# Fitting a minibinder to a thioesterase-like protein

The target is a fluoroacetyl-CoA-specific thioesterase-like domain-containing protein from the Terrabacteria group.

Target sequence: MLSAGTTNTEEIMVSDSNTALSMGSGTLRVFATPAMIALMEGTAAQSVEPLLEKGQTTVGTEISIKHVSASPVGAHIRCESTLTEVNDRALTFEVKAYDNAGLIGEGTHHRFIVDAAKFYKKATGKLA

Starting minibinder, 90 residues: QNVLDRVDPDSDKMQIRVRNLLSGAPVIEKVKPKETVSAAVSAAKDSEFSLKVMFKDKNGQLQQSEFNYFTVKAGETRTVTFNLRTEKIQ

Backbone model:
């Protein structure tokens, strides 16, 4: 049962596959902001996935975050999500990310519950 | 209280979640609430992995264990077993 207060924690390492340099979002070998966002979205999505009905998933609709500290290759990144609001199929999360020295980013993320097959068919229909 | 004492024994919501920390790739498998649960993982490069379980407790709330960490050498497959009572991999 979906309820506010549901949490999840996920971890990754900063590697040359997720630096700003390698992802093209900047010039330095530091953890890329888009990689932090991907981790934040994934953490939130995974937090509620077991509670959804068969055939359902969530899709991201908005993310608004600050990335406030850089992390070098080799750092461990930990992300925490908290489901703060459930409004019918609309879900609101707080997301926070940390490295070895402390908070590196935080913000708000919105997801929407959809029928996975129907949603995907609508998306691919754009190329029909 | 440990995961074994907290888990709803009749729940079908328990998952073992393993993530290759180098690649970021997760492996998520549904498991039954037993004293031990296992997953097999392999790695293309020497990699550190994290493991946790997600479970529905007796109050119906979704919970998670603390992470355990382990390594797998390039080209090898490792079966890891998590004990719900000790909350450690074997």
């Amino acid at each position: 049962m979906l309820s506010a207060g549901t949490t999840n924690t996920e971890e990754i390492m900063v590697s040359d596959s997720n630096t700003a340099l390698s992802m093209g979002s900047g010039t330095l070998r530091v953890f890329a902001t888009p990689a932090m966002i991907a981790l934040m979205e994934g953490t939130a999505a995974q937090s509620v996935e077991p509670l959804l009905e068969k055939g359902q998933t969530t899709v991201g609709t908005e993310i608004s975050i600050k990335h406030v500290s850089a992390s070098p290759v080799g750092a461990h990144i930990r992300c925490e999500s908290t489901l703060t609001e459930v409004n019918d199929r609309a879900l609101t999360f707080e997301v926070k990310a940390y490295d070895n020295a402390g908070l590196i980013g935080e913000g708000t993320h919105h997801r929407f519950i959809v029928d996975a097959a129907k949603f995907y068919k609508k998306a691919t229909g754009k190329l029909a | 209280q440990n995961v074994l004492d907290r888990v709803d024994p009749d729940s079908d919501k328990m998952q073992i979640r393993v993530r290759n920390l180098l690649s970021g790739a997760p492996v998520i498998e549904k498991v039954k609430p037993k004293e031990t649960v296992s997953a097999a993982v392999s790695a293309a490069k020497d990699s550190e992995f994290s493991l946790k379980v997600m479970f529905k407790d007796k109050n119906g709330q979704l919970q998670q264990s603390e992470f355990n960490y382990f390594t797998v050498k390039a080209g090898e497959t490792r079966t890891v077993t998590f004990n719900l009572r000790t909350e450690k991999i074997q």

The site centers on a target strand, N8 to M13, that carries the acidic pair E10 and E11. Around it lie the target's loop at S15 and S17, its strand residue H76, and a helical patch with Q46, P50 and L51.

All structures and outcomes here are computed, and none has been measured in the lab. Each mutant is built on the best design so far and compared with it. Substitutions are always in the binder, and target residues are marked as such.

## Around the target's strand and helix

What does Y69R do, replacing a strand tyrosine that hydrogen-bonds to target E11 and rests against it?

Prediction: The calculation disfavors it and finds no reliable pose. Arginine seems a natural partner for glutamate, but in this setting the rigid ring may offer support that a flexible chain cannot.

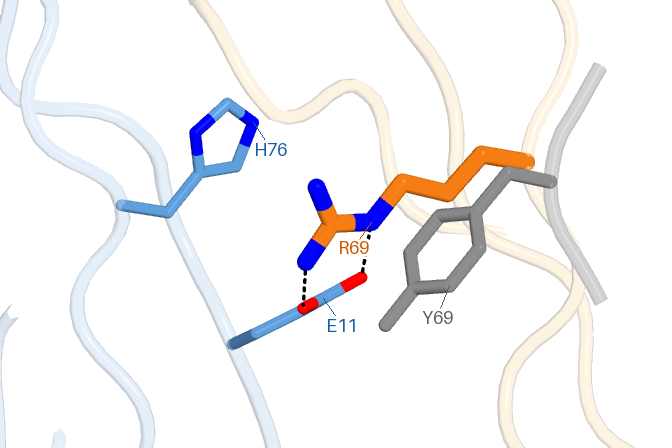
Y69R with target E11 and H76, showing the old side chain in gray, the new one in orange and target residues in blue. Here and below, any dashes link polar atoms that lie close in one sampled model; the text follows the consensus of the predictions, so the two can differ.

Binder L22 sits in a loop, just brushing target S15 and S17. How does L22F fare?

Prediction: It comes out about even and is not kept. F22 lies against target M13 and makes a backbone hydrogen bond to target S15, while binder F67 loses its packing on target E10. The gains and the loss may cancel.

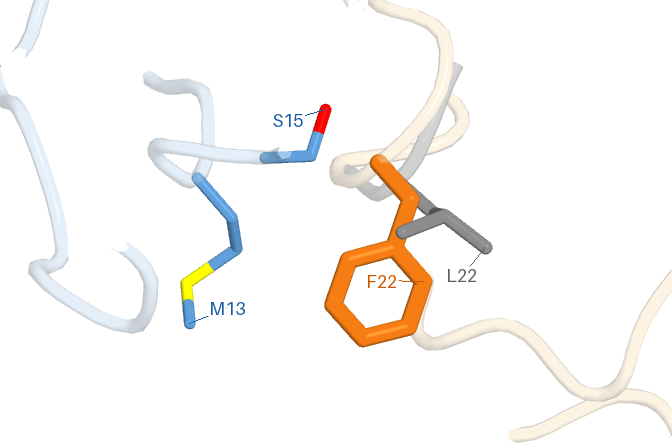
L22F beside target M13 and S15.

What about L62T, at a strand leucine that nestles against target P50 and L51?

Prediction: This mutant is strongly disfavored, and its placement is uncertain. Threonine is shorter and more polar, so it probably covers this nonpolar patch poorly.

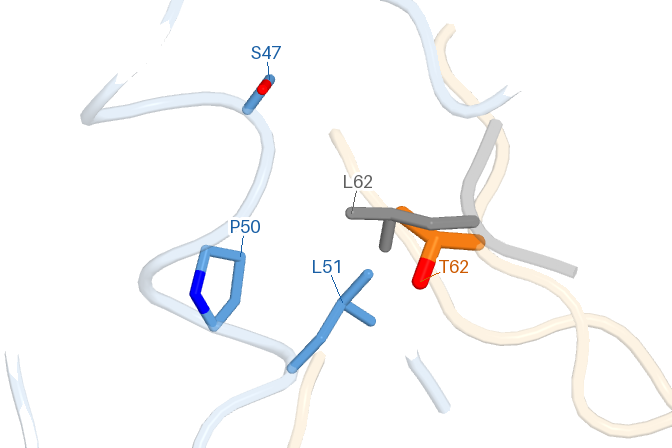
L62T with target S47, P50 and L51.

On the same strand, binder Q64 leans on target N8 and hydrogen-bonds to the backbone of target T9. What follows from Q64L?

Prediction: It is disfavored. Leucine packs against both residues but cannot make the hydrogen bond, which may be the main cost. Elsewhere, binder R17 replaces K52 in bonding to target N8, binder M54 meets target P50, and binder F67 loses target E10.

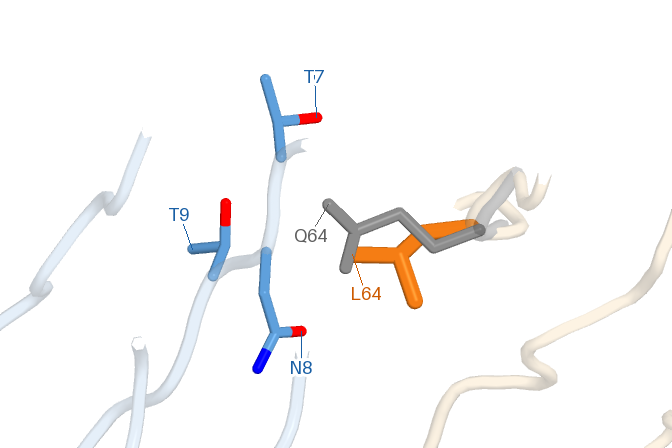
Q64L alongside target T7, N8 and T9.

## The binder's fourth strand

Binder E48 grazes target M13 and H76, and binder M54 grazes target N8. Does E48D + M54F make a difference?

Prediction: The pair is disfavored by the calculation, with no dependable pose. Such light contacts do not explain the result, and either substitution could be responsible.

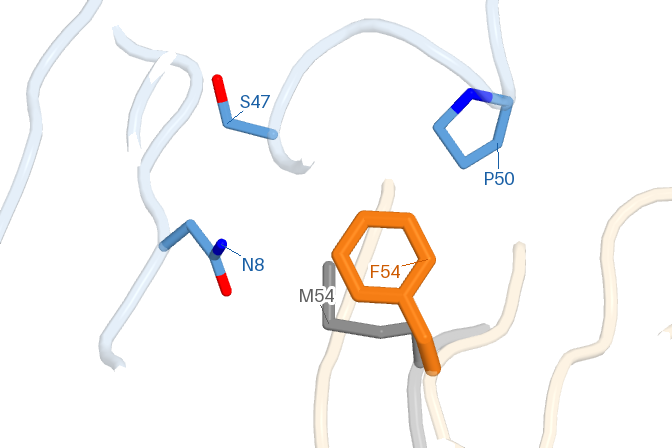
M54F with target N8, S47 and P50.

Binder K52 hydrogen-bonds to target N8 and the backbone of target T9, and forms a salt bridge with target E10. Binder K32, in a loop, has no lasting contact. How does K32T + K52R compare?

Prediction: It is disfavored, and the binder cannot be placed with confidence. Arginine keeps the charge, but its broad tip may fit poorly where lysine's compact one sits. K32T could also contribute.

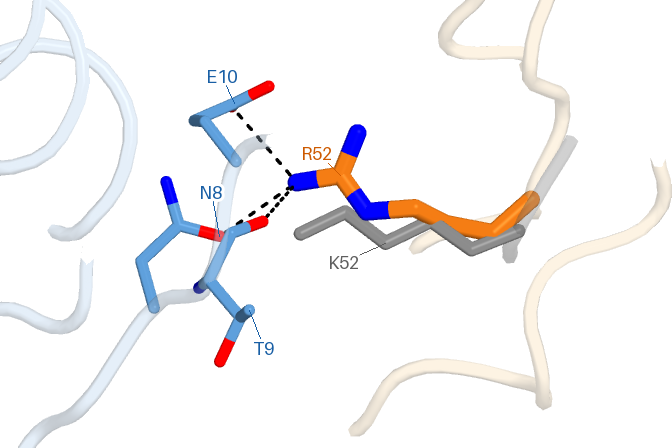
K52R facing target N8, T9 and E10.

What happens with L22E + K52A, which trims that lysine and puts an acid at the loop position skimming target S15 and S17?

Prediction: The calculation strongly disfavors it, and no clear pose emerges. Alanine can make none of the lysine's polar bonds, and the added glutamate may be unwelcome near an acidic site.

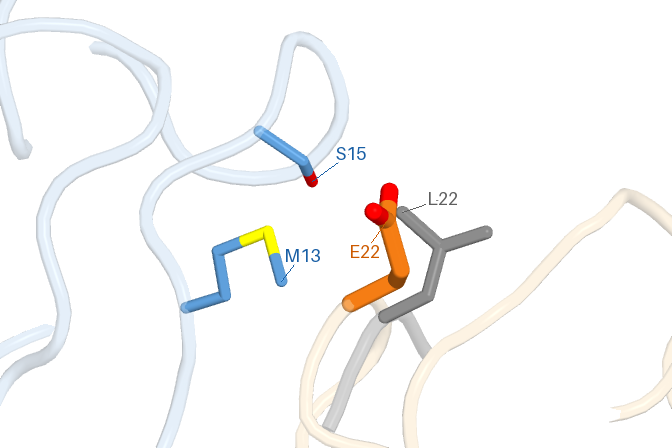
L22E near target M13 and S15.

And K52L + Q61L, which swaps leucine for the same lysine and for a fifth-strand glutamine that scarcely reaches target S3?

Prediction: This too is strongly disfavored, without a trustworthy pose. Nonpolar bulk seems a poor substitute for the lysine's bonds, although the effect of Q61L cannot be separated out.

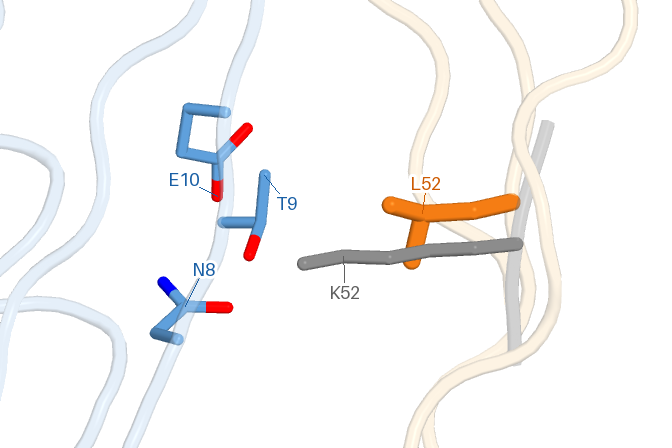
K52L with target N8, T9 and E10.

Farther along the fourth strand, binder K56 has no consistent contact with the target. What does K56L bring?

Prediction: It is favored by the calculation and becomes the best design so far. L56 only brushes target M1 and L51, so contacts explain little. A leucine may simply suit these nonpolar neighbors better than a charge does.

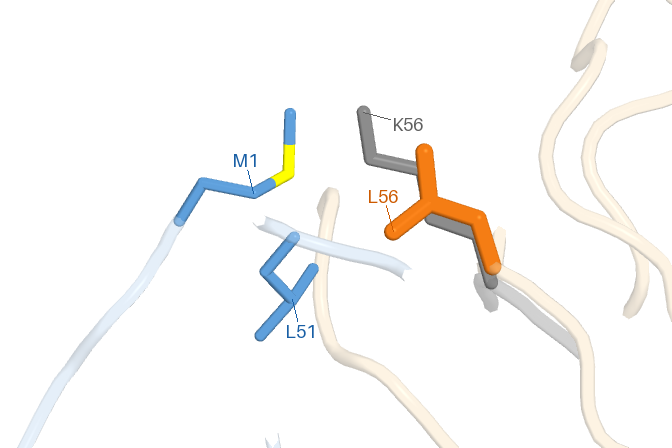
K56L near target M1 and L51.

## The binder's first two strands and their loop

With K56L in place, binder L22 rests on target M13, and binder P26, in the second strand, on target Q46. What comes of L22F + P26L?

Prediction: The calculation favors the pair, and both are carried forward. F22 keeps the packing and adds backbone hydrogen bonds to target S15 and S17, while L26 stays against target Q46. Removing proline may ease the strand's geometry. L22F alone is neutral in the starting design, but that lacks K56L, so the credit cannot be assigned.

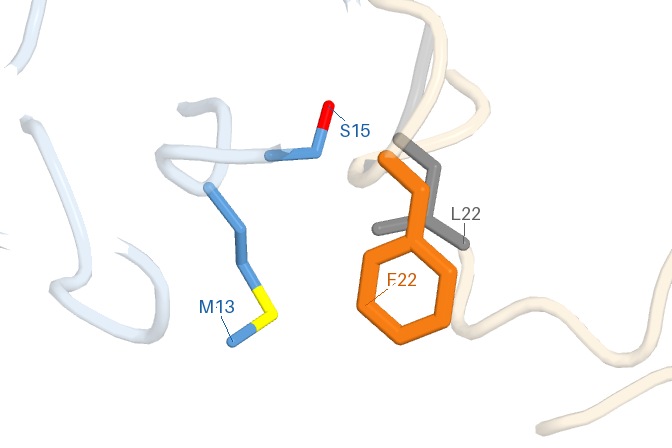
L22F with target M13 and S15.

In the first strand, binder R19 packs against target E10 and I12, forms a salt bridge with that glutamate, and hydrogen-bonds to the backbone of target E11. Binder G24, in the second, lightly touches target I12. Where does R19L + G24Y land?

Prediction: It is heavily disfavored, and the pose is unresolved. Leucine gives up the arginine's polar bonds, and a tyrosine may crowd a spot that held only glycine. Either could account for the drop.

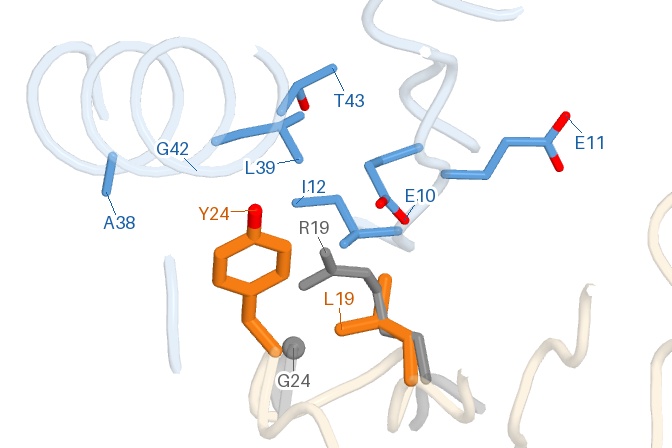
R19L + G24Y among target E10, E11, I12, A38, L39, G42 and T43.

How about Q15H, at a first-strand glutamine in glancing contact with target P50?

Prediction: The mutant is disfavored. H15 touches the proline just as lightly, while binder R17 shifts its hydrogen bond from the backbone of target Q46 to the side chain. These small changes offer no clear explanation.

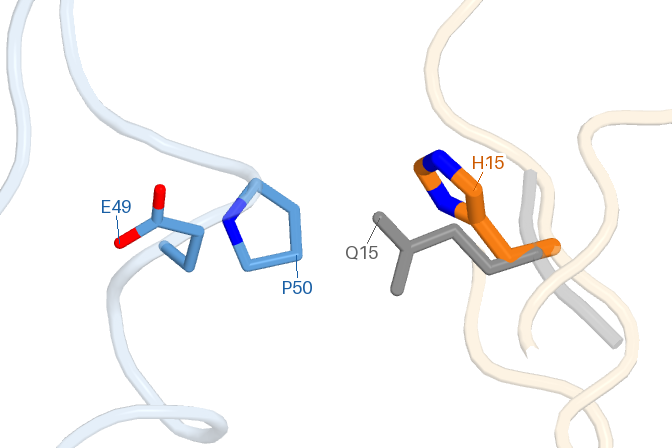
Q15H beside target E49 and P50.

Binder L21, in the loop, lies against target E11 and M13 and pairs backbone to backbone with that methionine. Binder L62 covers target P50 and L51. What is the effect of L21A + L62F?

Prediction: The calculation strongly disfavors it. A21 retains the backbone bond but loses the packing, F62 keeps the same partners, and binder Q64 gains a hydrogen bond to target T9. The lost leucine packing is a plausible cause, though the larger ring at 62 may also fit badly.

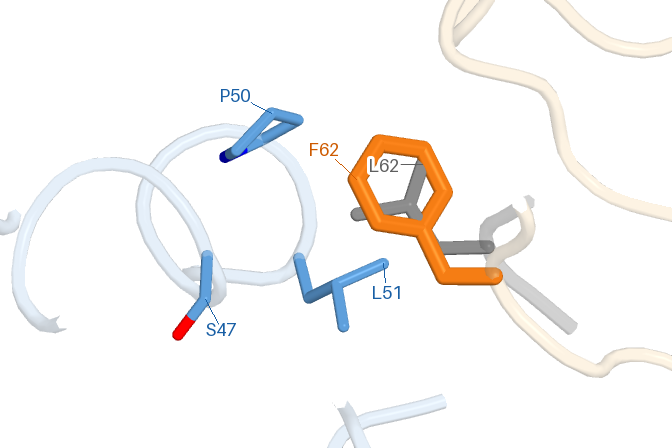
L62F with target S47, P50 and L51.

Back at the glutamine that skims target P50, what does Q15K do?

Prediction: It is strongly disfavored. K15 makes no sustained contact, and binder R17 again trades the backbone of target Q46 for its side chain. Both replacements at 15 may disturb the local arrangement, with lysine perhaps adding repulsion between binder K13 and R17.

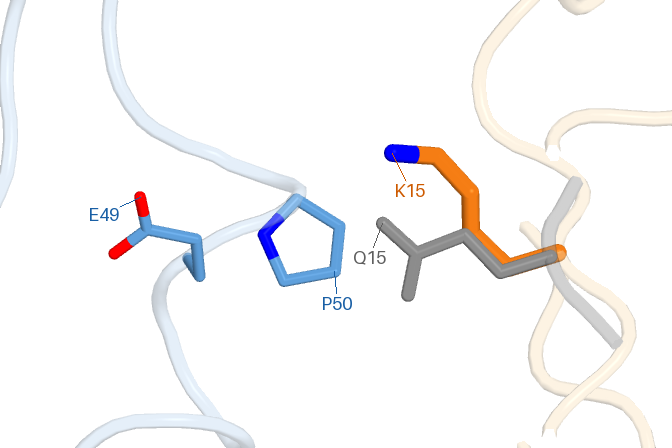
Q15K beside target E49 and P50.

## The acidic pair and its flanks

Binder R17 forms a salt bridge with target E10, and both packs against target Q46 and bonds to its backbone. Binder Y69 still rests on and bonds to target E11. How does R17N + Y69R turn out?

Prediction: The pair is favored and joins the best design so far. N17 only grazes the old partners, while R69 forms a salt bridge with target E11 and lies against target H76. Binder E48 gains a hydrogen bond to that histidine, binder S50 bonds to and packs against target E11, and binder Q64 leaves target N8.

Y69R alone is disfavored in the starting design, so context matters. Removing one arginine while adding another preserves net charge and may let the binder settle toward target E11, though the substitutions already kept could also play a part.

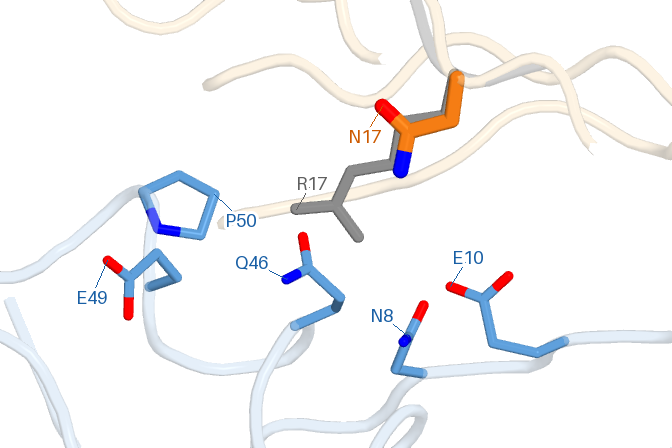
R17N with target N8, E10, Q46, E49 and P50.

Binder F22 sits on target M13 with backbone bonds to target S15 and S17, and binder E48 now bonds to target H76. What changes with F22W + E48N?

Prediction: The calculation has no real preference, so neither is kept. W22 extends the existing contacts to target V14 and G74, but N48 loses the histidine and binder Q64 stops packing against target T9. The wider ring may offset those losses.

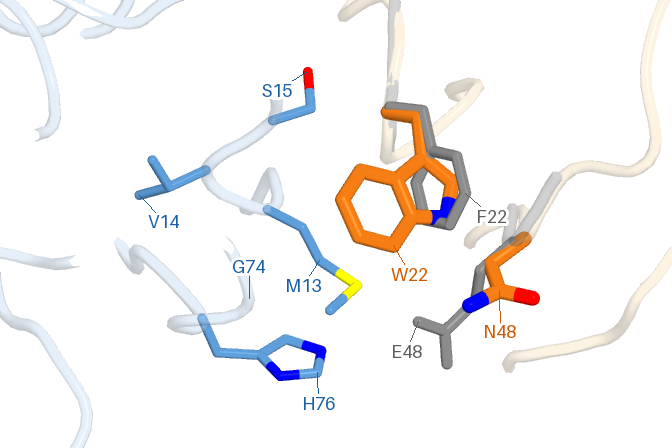
F22W + E48N with target M13, V14, S15, G74 and H76.

From a loop, binder K13 hydrogen-bonds to the backbone of target P50, while binder N17 faintly touches target E10 and Q46. What does K13L + N17R yield?

Prediction: It is disfavored by the calculation. R17 recovers its salt bridge and hydrogen-bonds to target Q46, but L13 merely brushes target P50, and binder Q64 loses its packing on target T9. The cost may lie in the missing lysine bond or in having arginines at both 17 and 69.

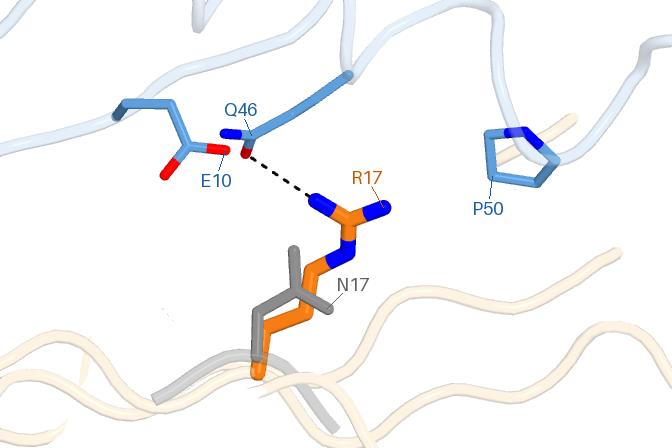
N17R with target E10, Q46 and P50.

## The whole interface

The best design overall carries R17N + L22F + P26L + K56L + Y69R. The calculation strongly favors it over the start and predicts its interface with confidence.

Final sequence: QNVLDRVDPDSDKMQINVRNLFSGALVIEKVKPKETVSAAVSAAKDSEFSLKVMFLDKNGQLQQSEFNRFTVKAGETRTVTFNLRTEKIQ

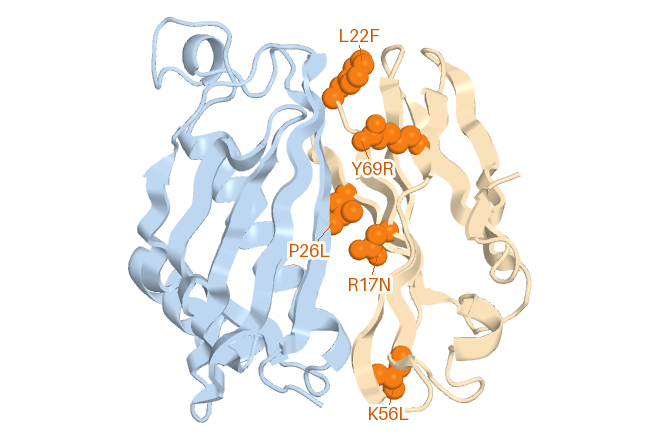
The final complex, with the target in pale blue, the binder in pale orange and side chains that differ from the start as orange spheres.

The predictions favor a binder that meets the target's acidic strand with positive charges and hydrogen bonds to its backbone. Binder R19 and K52 do both around target E10, and binder Q64 bonds to the backbone of target T9. Every mutant that replaces one of them is disfavored, even with arginine at 52, although only Q64 is changed alone. At target E11, binder S50 supplies a hydrogen bond and R69 a salt bridge, with that arginine favored in the company of N17 and the other retained substitutions.

Around this polar center, the predictions favor nonpolar side chains: binder L21 and F67 along the target strand, F22 on target M13, L26 on target Q46, L62 on target P50 and L51, and L56 nearby. At the rim, they support keeping binder Q15 and, less certainly, K13.

The choices to avoid, by these predictions, are a small polar residue such as threonine at 62, histidine or lysine at 15, and nonpolar replacements for the side chains that bond to the target's backbone. Shrinking binder L21 also looks risky. Extra contacts do not by themselves earn a better prediction, and a charge is best judged together with the rest of the design.